Client: The target is an ABM domain-containing protein from Novispirillum itersonii.

Target sequence: MDPVAHAVELSTFRARAGVSPAEIETAYTRIRQEYMPRQPGVIRHDWFCRADGVWVDLLVADSLAAAHQACAGWFDHPATQALMALMEPGSPQMGFWVPGPMPEFLTGG

Starting minibinder: MSIEELLEDYPYFVSLEFNFNPELVIDFGDPEVIEIIRETMKALVKAVKKYSDPKELKKLRKEALKINKEFIKKMKELQKKKK

The two are predicted to dock like this:
Amino acid sequence: MDPVAHAVELSTFRARAGVSPAEIETAYTRIRQEYMPRQPGVIRHDWFCRADGVWVDLLVADSLAAAHQACAGWFDHPATQALMALMEPGSPQMGFWVPGPMPEFLTGG
Amino acid sequence: MSIEELLEDYPYFVSLEFNFNPELVIDFGDPEVIEIIRETMKALVKAVKKYSDPKELKKLRKEALKINKEFIKKMKELQKKKK
Repeated sequence: MDPVAHAVELSTFRARAGVSPAEIETAYTRIRQEYMPRQPGVIRHDWFCRADGVWVDLLVADSLAAAHQACAGWFDHPATQALMALMEPGSPQMGFWVPGPMPEFLTGG
Repeated sequence: MSIEELLEDYPYFVSLEFNFNPELVIDFGDPEVIEIIRETMKALVKAVKKYSDPKELKKLRKEALKINKEFIKKMKELQKKKK
């Protein structure tokens, strides 16, 4: 299937007070090693920290179902639970994205 | 790396409406919160599988919005109970 079939999950969060970036990176490395290899259809999983301290978590999958399934299993694995314990309550946000039509303002004069 | 840089490799996207309400405090250390999220994610997976044809994207969005509204309702009820 062509690249148009890819799906993206994007989430953001802040770390709890006193949690270092190194602790977040360690938790993500564990997820990359222990969780993501077992998730069918996941193409990549990346994380970043914005200058204002907000962490961004990007998951790309070959289908929307694969993206949702990877996120559904997230809540039962020790590696992902370790990361979630580091998140400031009330800070997480999550969204799913799929390819859409080209907006008319980009095609019209 | 910025979000804009990450999205350069992808065509225009249309978000599906499953977002946490910013007025909710979501504590992943609370088992009742986790169960509500787990139920919601299961419903979303079923909806995505049911409306997998790209021509049905509008139906999927409508169902996802309904699921998200139920999630918000359950979370608000839980927060009220715990206060």

Consultant: The structures here are computer models, so every effect on binding is a prediction too.

Client: What does Y10G+F18W+P54R do to the binder?

Consultant: The start has no reliable pose, so its contacts are unknown. This step is predicted to boost binding and becomes the parent. On the binder's strand, W18 rests against target M94. In its third helix, R54 hydrogen-bonds to the backbones of target D2 and P99, while loop residue G10 only grazes the target. These attachments may settle the pose, though no mutation can claim the credit alone.

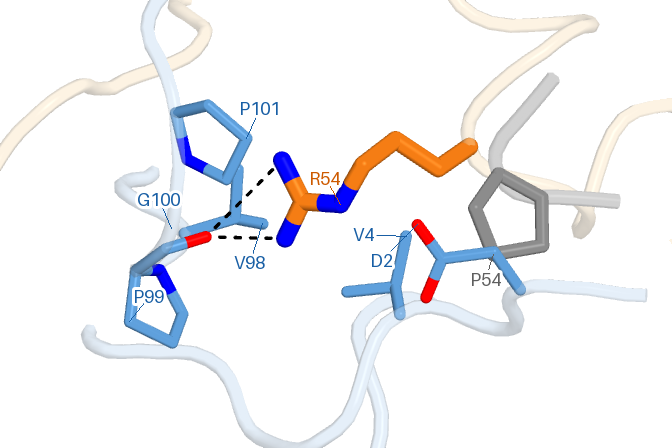
P54R near target D2 and P99, with the old side chain gray, the new one orange and target residues blue. Throughout, dashed lines are the polar contacts of just the one model drawn; the text goes by what most predictions agree on, which may be fewer bonds.

Client: Next is V14Y+V48F+L57W. Strand residue V14 brushes target F96, V48 in the second helix sits against target L64, A65 and H68, and L57 meets target V4.

Consultant: It scores far below the parent, with no dependable pose. All three side chains grow, so crowding is a plausible cause.

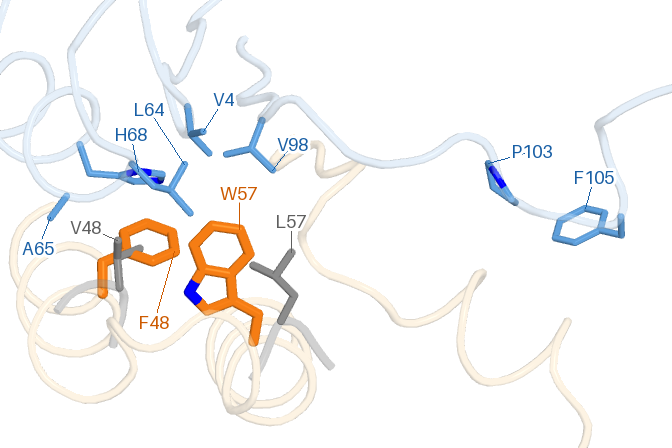
V48F+L57W with target V4, L64, A65 and H68.

Client: And F28L+V48F? V48 has those same partners, and loop residue F28 nestles among target F75, M84, M87 and P92.

Consultant: Predicted affinity is much lower, and the pose becomes uncertain. Leucine may underfill that hydrophobic patch. V48F appears in both setbacks, making it a suspect, but it is never tested alone.

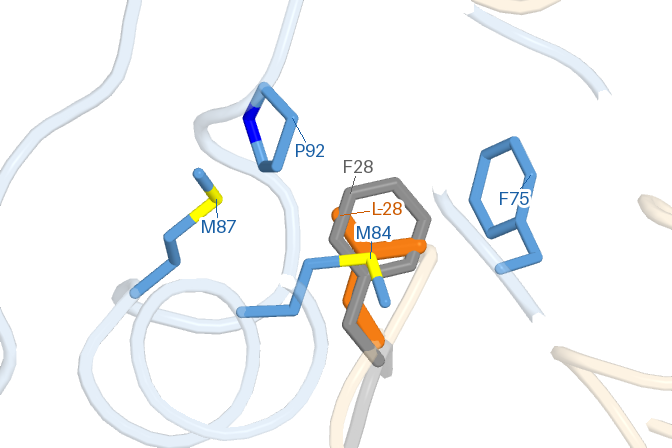
F28L among target F75, M84, M87 and P92.

Client: What about P11L+D53Y, both in loops? P11 lies along target G100, P101 and M102, and D53 touches target M1 and D2.

Consultant: The pair is predicted to destabilize the complex severely, leaving no trustworthy placement. Proline's rigidity may help position the strand that follows, or tyrosine may fit poorly.

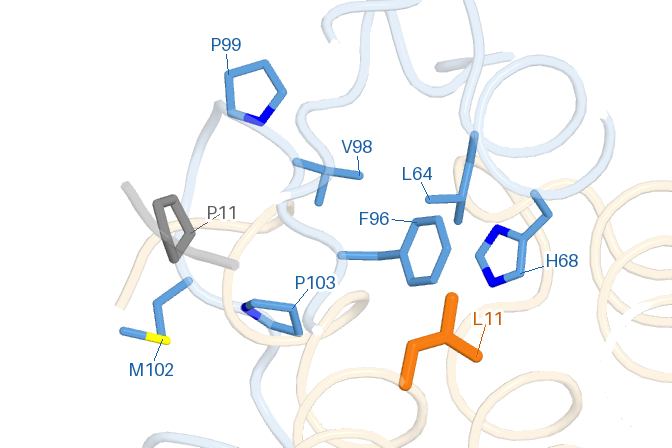
P11L overlaid on the parent's pose, near target V98, P99 and M102.

Client: How does F13M+S15R+R54Q fare? On the strand, F13 contacts target F105 and S15 skims target F96, while R54 holds target D2 and P99.

Consultant: It scores below the parent. The binder shifts, M13 meets target W97, and Q54 makes neither of arginine's hydrogen bonds. Binder R38 also leaves target D76. The shorter glutamine may be unable to anchor the third helix.

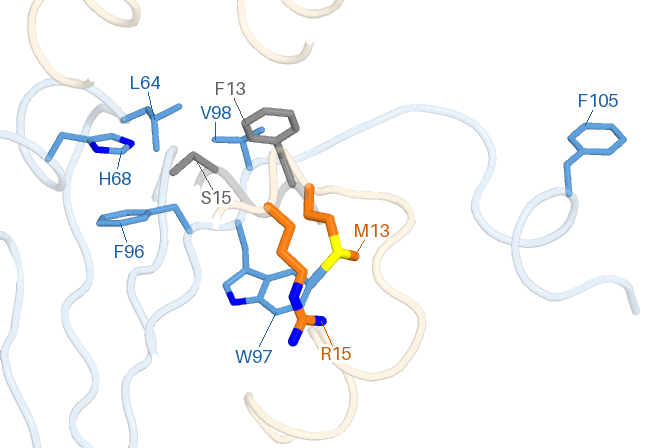
F13M+S15R near target F96, W97 and F105.

Client: Then F13E+V45L+S52P? F13 still touches target F105, helix residue V45 meets target H68 and Q69, and loop residue S52 grazes target P3 and V4.

Consultant: This is predicted to stabilize the complex, and all three carry forward. E13 forms a backbone hydrogen bond with target V98 and lies against target G100 and P101. L45 and P52 keep their predecessors' partners. Better strand pairing could explain the gain, but a backbone bond does not show that glutamate itself is needed.

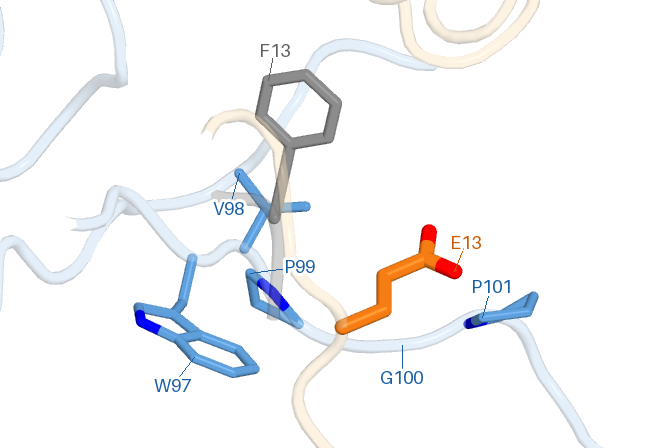
F13E near target V98, G100 and P101, with the old binder overlaid on the new pose.

Client: What happens with I37L+V48A in the second helix? I37 leans on target F75, and V48 on target L64, A65 and H68.

Consultant: Predicted affinity is lower. L37 keeps its partner, but A48 loses target A65. The pose moves, breaking binder P11's backbone bond to target G100 and drawing W18 off target M94. Alanine may be too small to seat the helix.

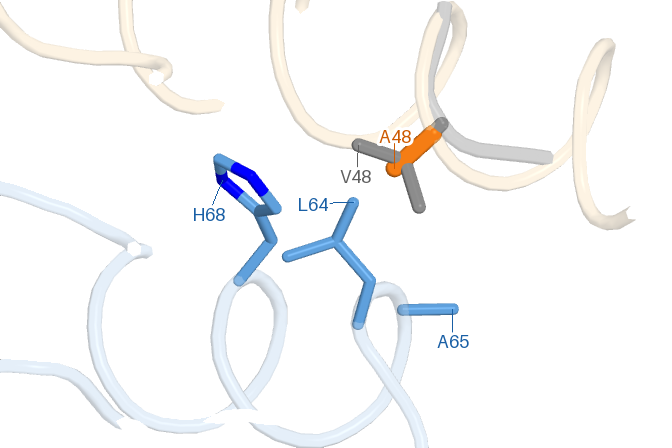
V48A beside target L64, A65 and H68.

Client: And I3L+V48A? Besides V48's usual contacts, I3 in the first helix touches target V8, L10 and W97.

Consultant: That is predicted to diminish binding sharply. The binder repositions, L3 finds no lasting partner, and A48 ends up just brushing target P99 and G100. Position 48 seems to suit valine's intermediate size, although the larger drop here suggests I3's branched shape matters too.

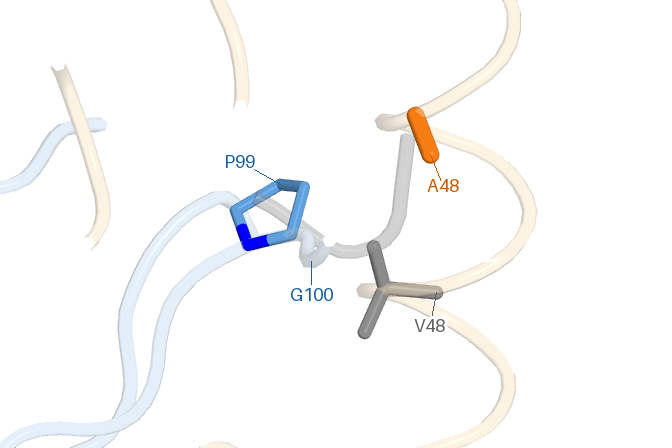
V48A near target P99 and G100, with the old binder overlaid on the new pose.

Client: How about L16I+V25K? Strand residue L16 meets target F96 through both packing and a backbone hydrogen bond, and loop residue V25 rests on target P89.

Consultant: It scores above the parent and replaces it. I16 keeps both interactions, K25 only skims target P89 and G90, and binder M41 loses target C71. The contacts don't explain the gain. Isoleucine's preference for strands, or lysine's comfort in water, might contribute.

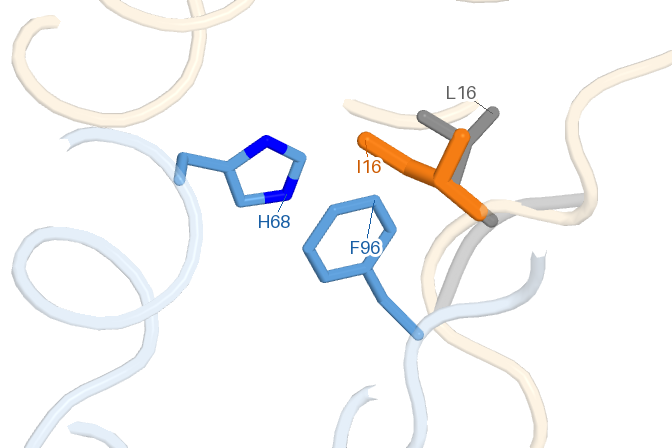
L16I beside target H68 and F96.

Client: Next, Y12N+L45H+V48H. Strand residue Y12 hydrogen-bonds to target H6 and also touches target V8, W97, V98 and P99. L45 and V48 flank target H68.

Consultant: Predicted affinity falls steeply, and no convincing pose remains. Losing a well-connected ring while making two hydrophobic helix positions polar probably weakens two parts of the interface at once.

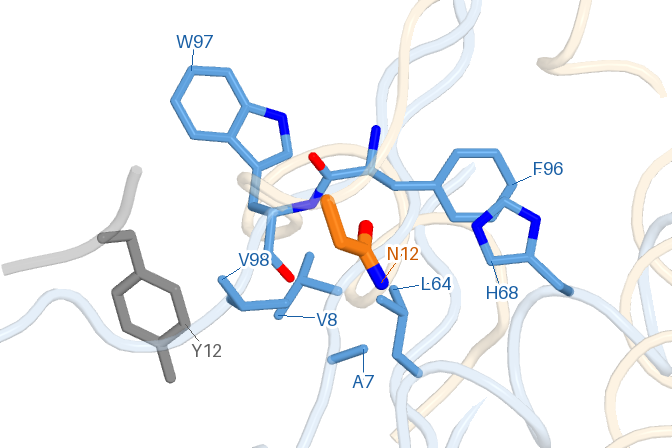
Y12N overlaid on the parent's pose, near target V8, W97 and V98.

Client: What of V14P+P22D+I34F? V14 now contacts target W97, loop residue P22 grazes target G90, and helix residue I34 meets target F75 and M84.

Consultant: The variant scores far below the parent and cannot be placed reliably. Proline lacks a backbone NH and may distort the strand, while phenylalanine could overfill I34's space.

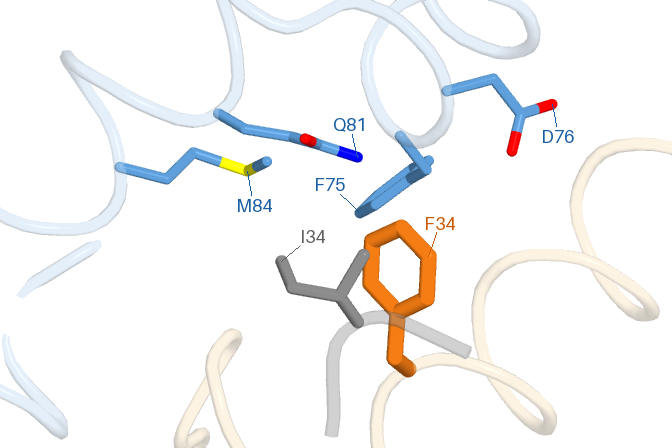
I34F near target F75 and M84.

Client: And E13F+K25V+R54P? E13 pairs with target V98, K25 skims target P89 and G90, and R54 bonds to target P99's backbone.

Consultant: These reversions are predicted to destabilize the complex greatly. V25 regains target P89, but P54 has no stable contact. The pose shifts, F13 pairs with target F96 instead, and binder P11 and Y12 lose their hydrogen bonds. The strand appears to slip out of register.

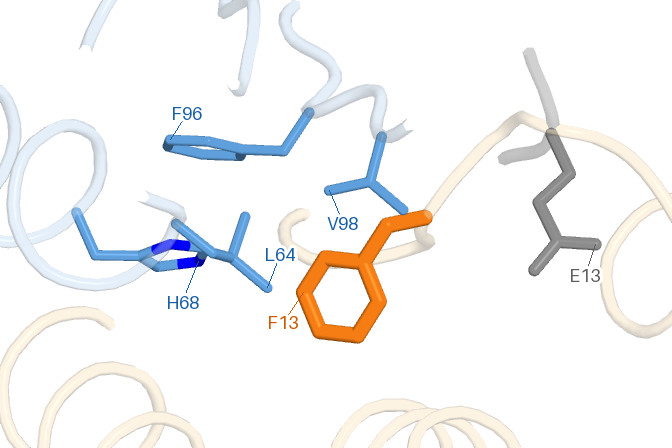
E13F near target L64, H68 and F96, with the old binder overlaid on the new pose.

Client: What about E13F+W18F+R54P? E13 and R54 start as before, and W18 has both packing and a backbone bond with target M94.

Consultant: It is predicted to diminish binding. F13 keeps the bond to target V98 and spreads over target G100 through P103 and L106, so phenylalanine need not force a slip. F18 retains only its backbone bond, and P54 again sits idle. The extra packing apparently cannot offset those losses.

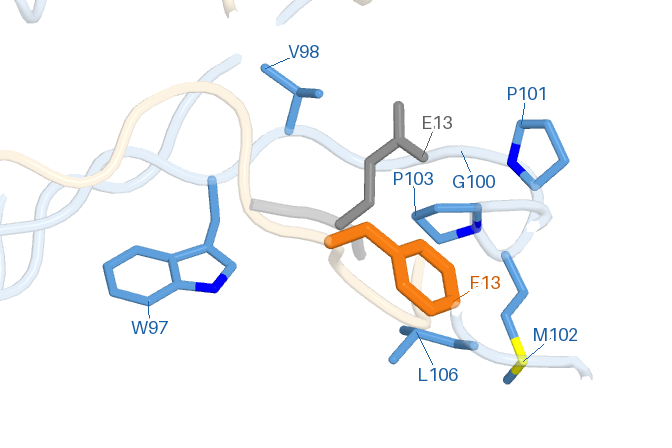
E13F alongside target V98, P101, M102, P103 and L106.

Client: Then E13Y+I16G+K25V? E13 and I16 pair with target V98 and F96 respectively, and K25 lightly touches target P89 and G90.

Consultant: This scores below the parent. The binder moves, Y13 meets target W97, V25 rests on target P89, and V14 takes over the bond to target F96. G16 hardly touches anything, and binder P11 and Y12 lose their hydrogen bonds. Flexible glycine probably loosens the strand's alignment.

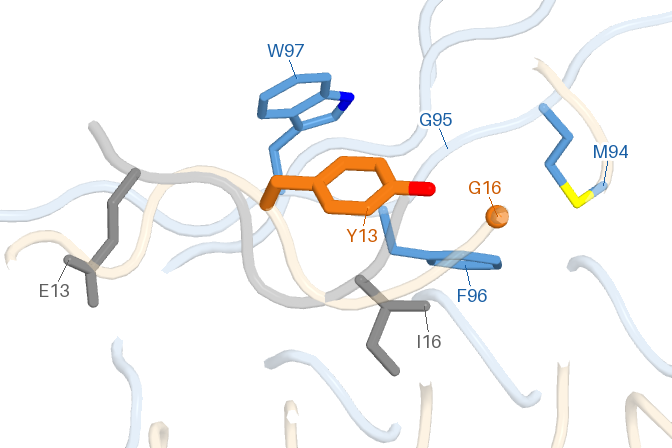
E13Y+I16G near target M94, F96 and W97, with the old binder overlaid on the new pose.

Client: How does M1E+D27E do? Binder M1 grazes target R44, while loop residue D27 forms a salt bridge with target R16 and touches target P89.

Consultant: Predicted affinity is far lower, with no credible pose. Glutamate keeps the charge, so the bridge may depend on aspartate's shorter reach, though M1E could also be responsible.

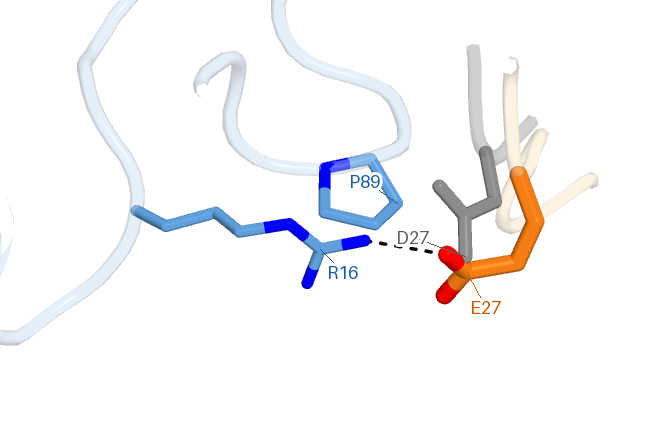
D27E beside target R16 and P89.

Client: And D27Q+R38H+R54M? D27 bridges to target R16, helix residue R38 bridges to target D76 and touches target F75, and R54 bonds to target P99.

Consultant: It is predicted to diminish binding heavily, and the placement is unresolved. Glutamine and methionine are neutral, and histidine mostly so, which probably removes three polar anchors together.

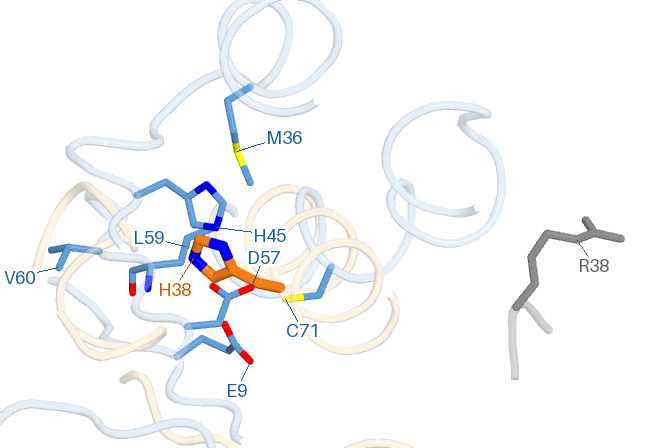
R38H overlaid on the parent's pose, with target H45, D57 and C71.

Client: What does W18F+D53K give? W18 packs and pairs with target M94, and loop residue D53 touches target M1.

Consultant: The pair is predicted to boost binding and is kept. F18 preserves both interactions, so the smaller ring seems sufficient. K53 brushes target M1, P3 and V4, while binder I3 picks up target W97 and L45 picks up target A65. Lysine might relieve repulsion near target D2, but no salt bridge appears.

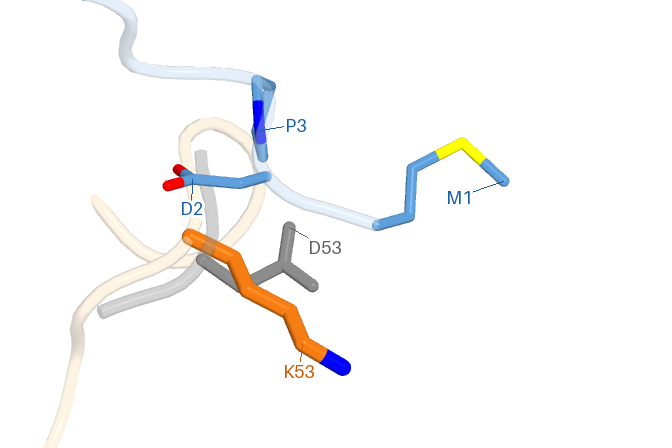
D53K near target M1, D2 and P3.

Client: Which design comes out best?

Consultant: That one, which scores far above the start and has a confidently modelled interface. It carries Y10G+F13E+L16I+V25K+V45L+S52P+D53K+P54R, with position 18 back at phenylalanine.

Its sequence: MSIEELLEDGPYEVSIEFNFNPELKIDFGDPEVIEIIRETMKALLKAVKKYPKRKELKKLRKEALKINKEFIKKMKELQKKKK

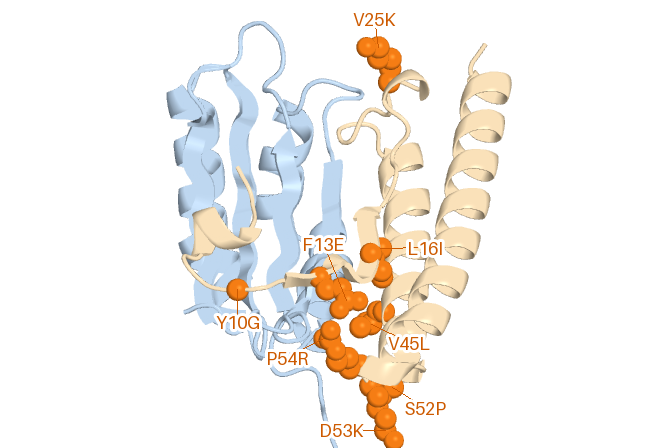
The final complex, with the target pale blue, the binder pale orange and side chains that differ from the start as orange spheres.

Client: So what does this target want from a binder?

Consultant: The predictions favor a well-aligned strand, with binder positions 11 to 18 making backbone bonds to target G100, V98, F96 and M94. That goes with proline at 11, tyrosine at 12, glutamate at 13, branched hydrophobics at 14 and 16, and an aromatic at 18.

They also favor closely fitted hydrophobic packing: binder I3 against target L10 and W97, binder F28, I34 and I37 around target F75, and binder L45 and V48 beside target H68. Polar anchors run from binder D27 to target R16, R38 to target D76, and R54 to target P99's backbone.

Since every step combines mutations, the individual preferences remain inferences. Still, the predictions argue against proline at 14 or glycine at 16, resizing V48, making the helix contacts polar, and lengthening D27 or neutralizing the charged anchors.